Q: The target is a bacterial plasmid stabilization protein, possibly just one domain of it: MKVKIDKSFEKDTKKVKDKKLLAKVADVIEQVQSSENNRGIKNLKKLKGSHNCYRIRVGEYRIGIIIEGEMVEFIRFLPRKNVYDQFP

The starting binder is a nanobody, numbered sequentially along its chain: QVQLVESGGGLVQAGGSLRLSCAASGFTLSGYVMGWYRQAPGKQRELVAAILFFFSTKYADFVEGRFTISRGNAKNTVYLQMNSLSVEDTAVYYCATSEYLNNLNNPDYWGQGTQVTVSS

This is the structural model for those sequences.
Amino acid sequence: MKVKIDKSFEKDTKKVKDKKLLAKVADVIEQVQSSENNRGIKNLKKLKGSHNCYRIRVGEYRIGIIIEGEMVEFIRFLPRKNVYDQFP
Amino acid sequence: QVQLVESGGGLVQAGGSLRLSCAASGFTLSGYVMGWYRQAPGKQRELVAAILFFFSTKYADFVEGRFTISRGNAKNTVYLQMNSLSVEDTAVYYCATSEYLNNLNNPDYWGQGTQVTVSS
């Protein structure tokens, strides 16, 4: 799938000092790039209340994404407790 | 207009170092893939190094730890520090950018290039 990184995602990930967590985020991005469609994306869940919004689980964090056709935009990287309030 | 302007090329002795600069205008580098590519005479253009996002970089195998890609403080400038240069590094070096991470092999926008010549 085509991957785009939003400025807000970059800002969220810049706050993270845990290099192991950042390595996991990089693995998720690569896995999404290698996927043909939504079904190939691990730990994916559709979010209610917003069109085309999904999250990917990474430990205690969530990656907020928008999926439009074969395009995936990485929007937010938030703690689990915050994703439903702050994403989109 | 998206514009990329390379600088810092030139003639250098084998074993020497050069620092290439790529200044971007007409867009913000945040969210874009930035890369350095090179083309020697009679050869295909090839990836040298890329910044995929602030914490992820990629290098071609032939770099072998000799080159470092980085962003400048202004965020609209990308650098390529090239150390331990050999004659085989002689090429025109291009800066290029893409909105999508998948486009590393076919970037959307290219600079005009800067010549690097390594003499033995």

How does it sit?

A: In the binder's CDR2, F53, F54 and F55 lie against the target's helices. In CDR3, E99 through N102 follow the target's first strand, with L101 making a backbone hydrogen bond to target V3. Binder S30 and R71 both engage target E10. All structures and binding outcomes here are computed predictions, not measurements. Each mutant is compared with the reference, the best binder so far.

Q: Does the mutant with F to Y at position 55 and Y to V at position 100 lose affinity?

A: Yes, predicted affinity is lost. Binder F55 touches target T13, L22, V25 and A26, while binder Y100 covers target K4 and M71. The mutant cannot be placed reliably, but a hydroxyl may suit that greasy helical patch poorly, or valine may be too short.

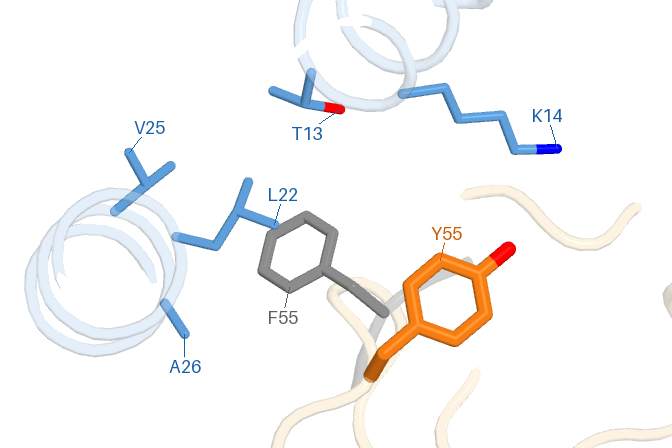
F to Y at position 55 near target T13, L22, V25 and A26, with the old side chain gray, the new one orange and target residues blue. The close-ups each come from a single predicted structure, whose polar contacts are dashed; only those that persist from model to model count as bonds in the text.

Q: True or false: F to E at position 55 with Y to W at position 100 changes binding very little.

A: False; predicted binding deteriorates, and no dependable pose emerges. Burying a charge beside target L22 and V25 could be costly, though the bulkier tryptophan may contribute.

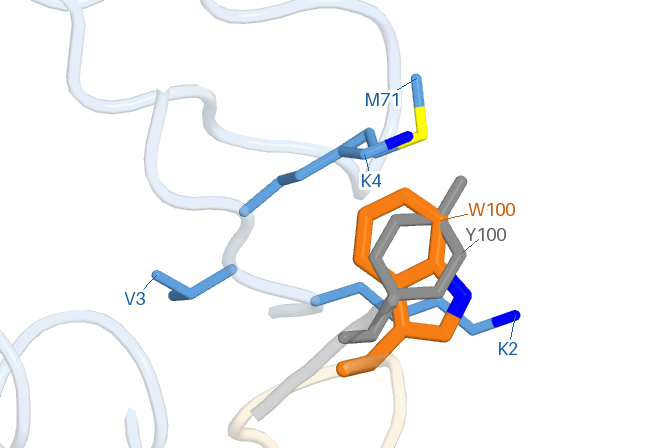
Y to W at position 100 beside target K2, K4 and M71.

Q: In what direction, if any, does binding move with S to I at position 56, E to R at position 99 and Y to F at position 100?

A: Downward, in the prediction. Binder S56 has no steady contact to lose, but replacing E99 removes a salt bridge partner for target K4. With the new pose uncertain, no single substitution can be blamed.

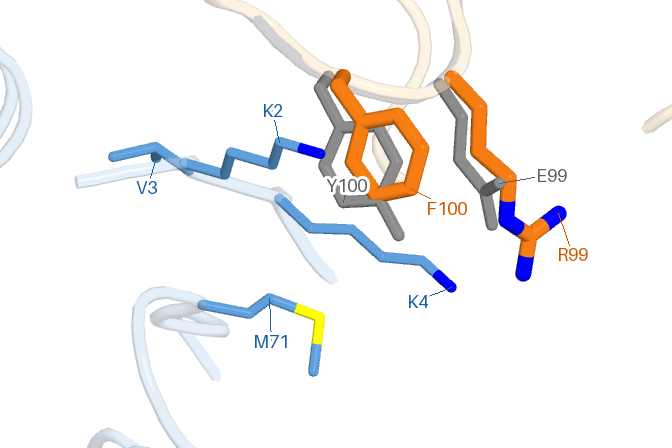
Y to F at position 100 and E to R at position 99, laid onto the earlier pose near target K4 and M71.

Q: Is affinity lost with F to L at position 53, F to Q at position 54 and L to Y at position 101?

A: No, predicted affinity rises, and this becomes the reference. Binder residue 53 moves from target A26 and I29 to F9 and E10. Residue 54 leaves target E10 and T13, only grazing K14. Binder Y101 keeps the backbone bond and rests against target I29 and Q33. Elsewhere, binder L52 gains target I5 and binder Y100 gains target K2, suggesting that both loops settle differently.

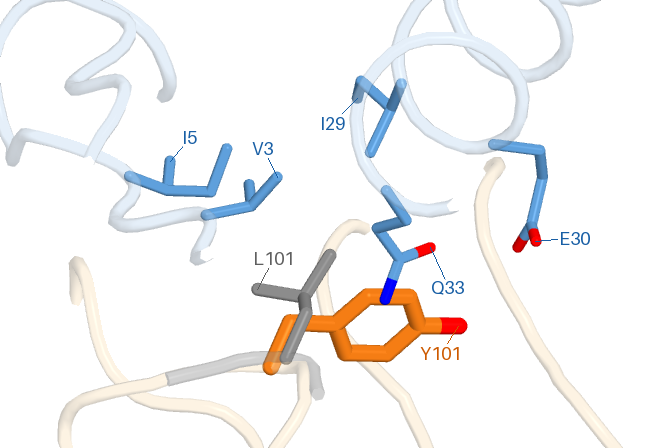
L to Y at position 101 among target V3, I5, I29 and Q33.

Q: True or false: L to F at position 53 with Y to V at position 101 makes little difference.

A: False; modelled binding weakens. The reference has L53 against target F9 and E10, and its Y101 against target I29 and Q33. Either fit could be disturbed, but the mutant's placement is too uncertain to say which.

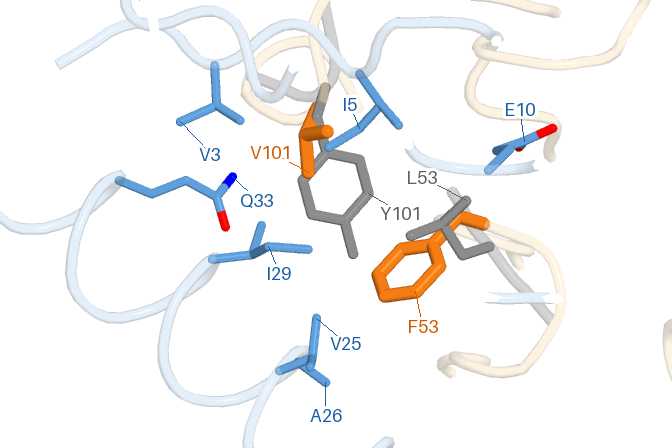
Y to V at position 101 and L to F at position 53, with target V3, E10, I29 and Q33.

Q: Which way, if any, do S to I at position 56 and Y to F at position 100 move binding?

A: Upward, by prediction, and both carry forward. Binder I56 rests on target A26, which serine only brushes. Binder F100 keeps tyrosine's contacts with target K2, K4 and M71, so the hydroxyl looks dispensable. Added nonpolar contact may explain the gain, although neither substitution is tested alone.

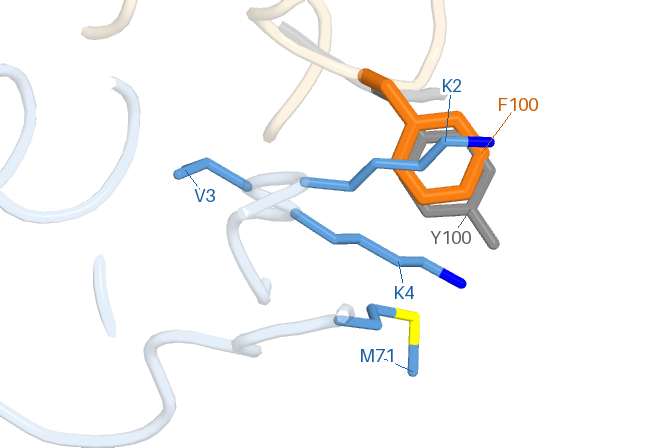
Y to F at position 100 beside target K2, K4 and M71.

Q: Does the mutant with S to T at position 30 and K to N at position 58 lose affinity?

A: No, predicted affinity is about the same, and the reference stays. Binder T30 keeps target K7 and adds contact with E10, while binder N58 gives up lysine's salt bridge to target E30. The effects may cancel, or both may be small.

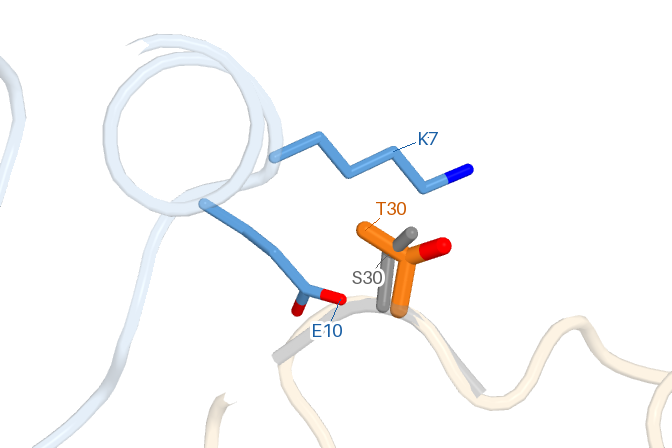
S to T at position 30 near target K7 and E10.

Q: True or false: binding changes little with S to R at position 30, F to L at position 55 and Y to F at position 101.

A: False; predicted binding deteriorates sharply, with no trustworthy pose. Arginine might be crowded or repelled by target K7, which binder S30 touches. Leucine offers the helical patch less surface, and phenylalanine cannot make binder Y101's hydrogen bond to target E30.

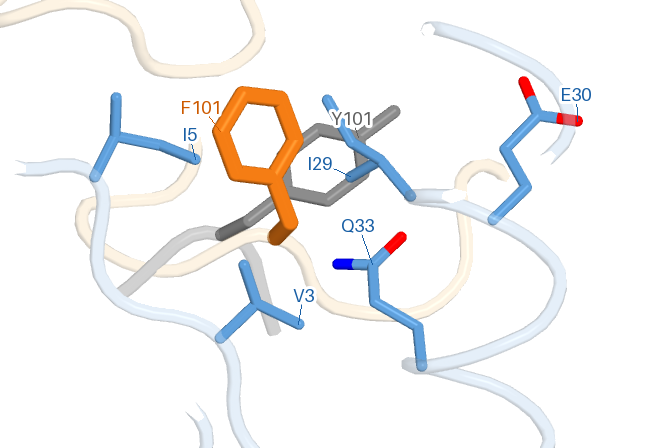
Y to F at position 101 near target V3, I29, E30 and Q33.

Q: Where does binding go with Y to V at position 101 and N to D at position 103?

A: Upward in the model, giving a new reference. Binder V101 keeps the backbone bond and touches target V3, I5 and Q33, leaving I29 and E30. Binder D103 forms a salt bridge with target K2, where asparagine has no steady contact. The gain comes despite binder F55 losing target V25 and binder K58 losing its bridge to target E30. Valine is evidently acceptable in this combination.

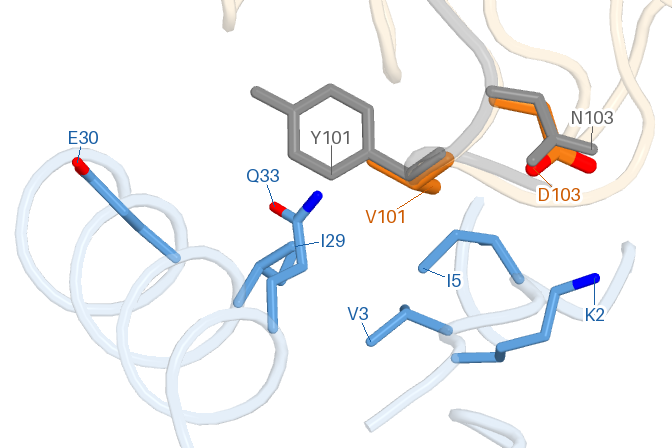
Y to V at position 101 and N to D at position 103, with target K2, V3, I5 and Q33.

Q: Do S to R at position 30 and V to L at position 101 cost affinity?

A: Yes, much predicted affinity is lost. The pose is unresolved, so the fate of the contacts with target K7, V3, I5 and Q33 is unknown. Leucine fits position 101 in the starting design, and binder R30 now appears in two large losses, making arginine the likelier cause.

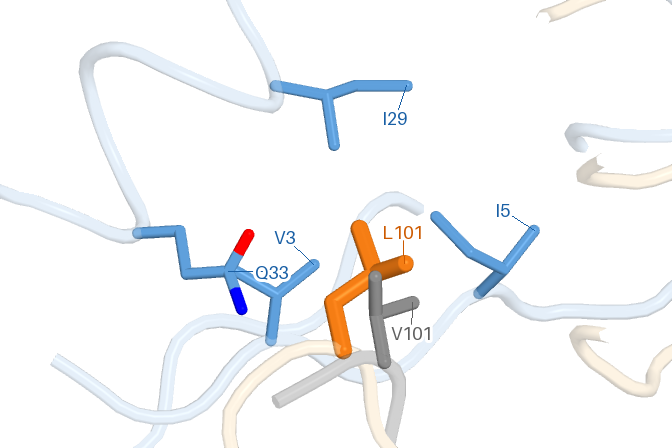
V to L at position 101 among target V3, I5, I29 and Q33.

Q: True or false: L to F at position 53 with I to S at position 56 leaves binding much the same.

A: False; computed binding falls steeply. Binder F53 keeps target F9 but trades I5 and E10 for T13, V25 and I29, and binder S56 only skims target A26. Binder Q54 gains a hydrogen bond to target T13, yet binder S30 and L52 lose target K7 and I5, respectively. The larger ring may displace the loop.

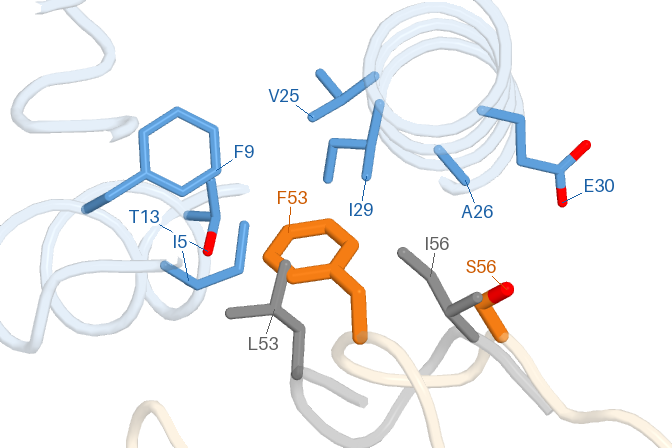
L to F at position 53 and I to S at position 56, with target I5, F9, A26 and I29.

Q: In what direction, if any, do E to R at position 99 and L to V at position 104 move binding?

A: Upward, as predicted, and both join the reference. Binder R99 gives up glutamate's salt bridge with target K4 but still lies against it, adding a hydrogen bond to the target's I5 backbone and a salt bridge to target E73. Position 104 has no steady contact either way, so arginine's reach and charge are the likelier explanation. Its earlier appearance in a losing mutant suggests that context matters.

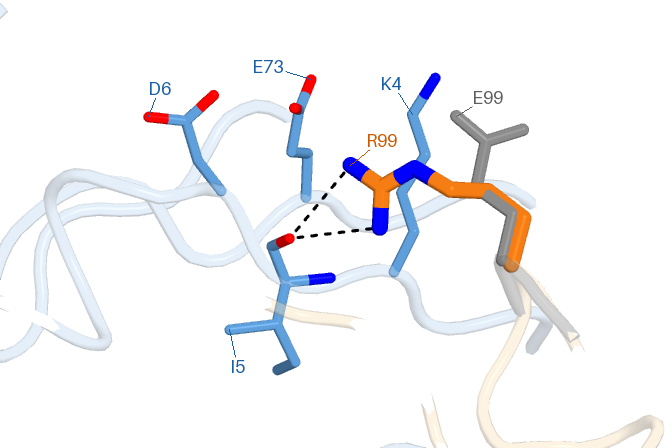
E to R at position 99 near target K4, I5, D6 and E73.

Q: Is affinity lost with L to R at position 53, V to S at position 101 and D to E at position 103?

A: Yes, the predicted loss is large, and no reliable placement results. Binder L53 and V101 both touch target I5, so polar replacements plausibly spoil a shared hydrophobic patch. Glutamate retains the charge that pairs with target K2, though on a longer arm.

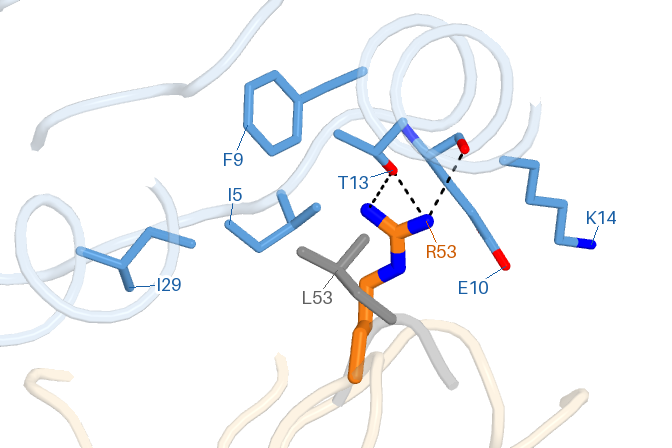
L to R at position 53 near target I5, F9 and E10.

Q: True or false: L to R at position 53 with R to L at position 99 hardly affects binding.

A: False; predicted binding is far weaker. The geometry is uncertain, but arginine again brings charge toward target I5 and F9, while leucine cannot reproduce binder R99's salt bridge to target E73.

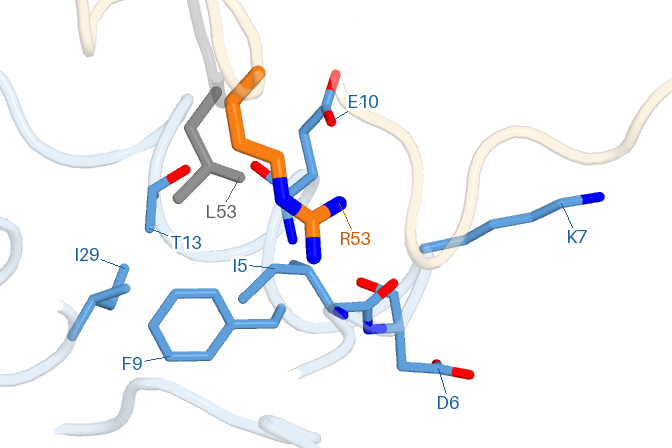
L to R at position 53, laid onto the earlier pose near target I5, F9 and E10.

Q: Which way does binding move with G to L at position 31, F to W at position 100 and V to M at position 101?

A: Far downward, in the prediction. Binder L31 touches target K7 and E10 but lacks glycine's backbone hydrogen bond to E10, and binder R71 loses its salt bridge there. Binder W100 adds target V3, while binder M101 loses the backbone bond and retains only target Q33. Other contacts are gained and lost nearby. Extra bulk seems to disrupt the polar anchors.

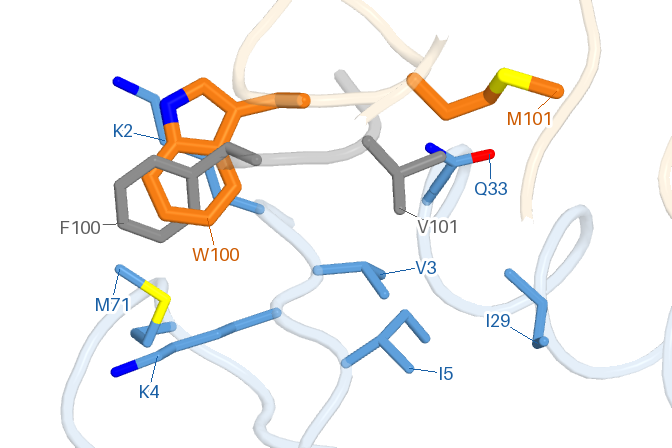
F to W at position 100 and V to M at position 101, with target V3, K4, Q33 and M71.

Q: Does the mutant with G to R at position 31 and L to V at position 53 lose affinity?

A: Yes, modelled affinity drops greatly, even though binder R31 makes a salt bridge to target E10 and a backbone bond to target I5. Binder V53 loses target I5 and F9, binder L52 loses target I5 and I29, and binder R99 sits close to the like-charged target K4. New polar bonds apparently cannot offset these costs.

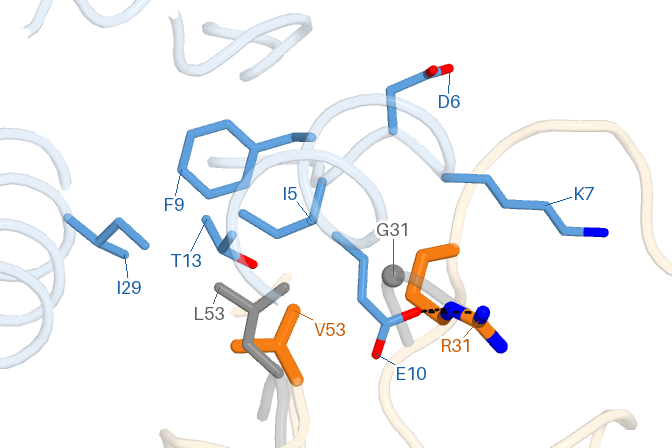
L to V at position 53 and G to R at position 31, with target I5, K7, F9 and E10.

Q: True or false: L to V at position 52 with D to I at position 103 changes binding very little.

A: False; predicted binding deteriorates greatly, without a credible pose. Valine may fall short of target I5 and I29, which binder L52 reaches, and isoleucine cannot keep the salt bridge to target K2.

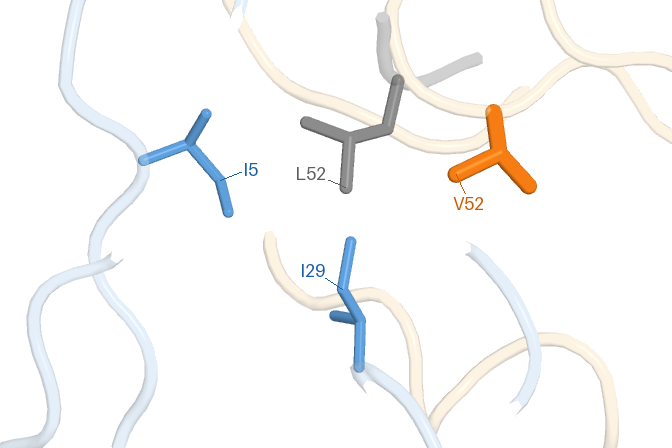
L to V at position 52 beside target I5 and I29.

Q: Which design is best overall?

A: The reference that gains R99 and V104, and also carries L53, Q54, I56, F100, V101 and D103. Its modelled interface is confident, and its predicted binding is far better than the start's. Its sequence is: QVQLVESGGGLVQAGGSLRLSCAASGFTLSGYVMGWYRQAPGKQRELVAAILLQFITKYADFVEGRFTISRGNAKNTVYLQMNSLSVEDTAVYYCATSRFVNDVNNPDYWGQGTQVTVSS

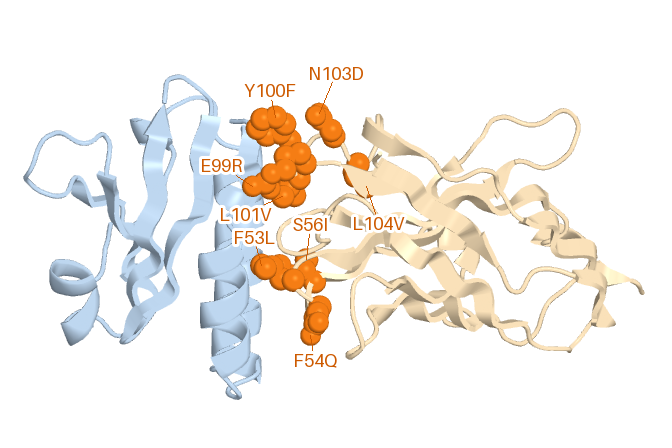
The final complex, target pale blue and binder pale orange, with side chains that differ from the start as orange spheres.

Q: What does this target want from a binder?

A: The predictions favor a hydrophobic CDR2: leucines at 52 and 53 around target I5, F9 and I29, phenylalanine at 55 against target T13 and L22, and isoleucine at 56 on target A26. In CDR3 they favor phenylalanine at 100 over target K2, K4 and M71, and a compact valine at 101, which joins binder N102 in hydrogen bonding to the target's backbone. Complementary charges complete the interface, with binder R71, R99 and D103 meeting target E10, E73 and K2, respectively.

They also favor keeping binder positions 30 and 31 small, and avoiding arginine, phenylalanine or valine at 53, replacements for F55, and tryptophan at 100. Because every mutant combines substitutions, these preferences for single positions remain inferences.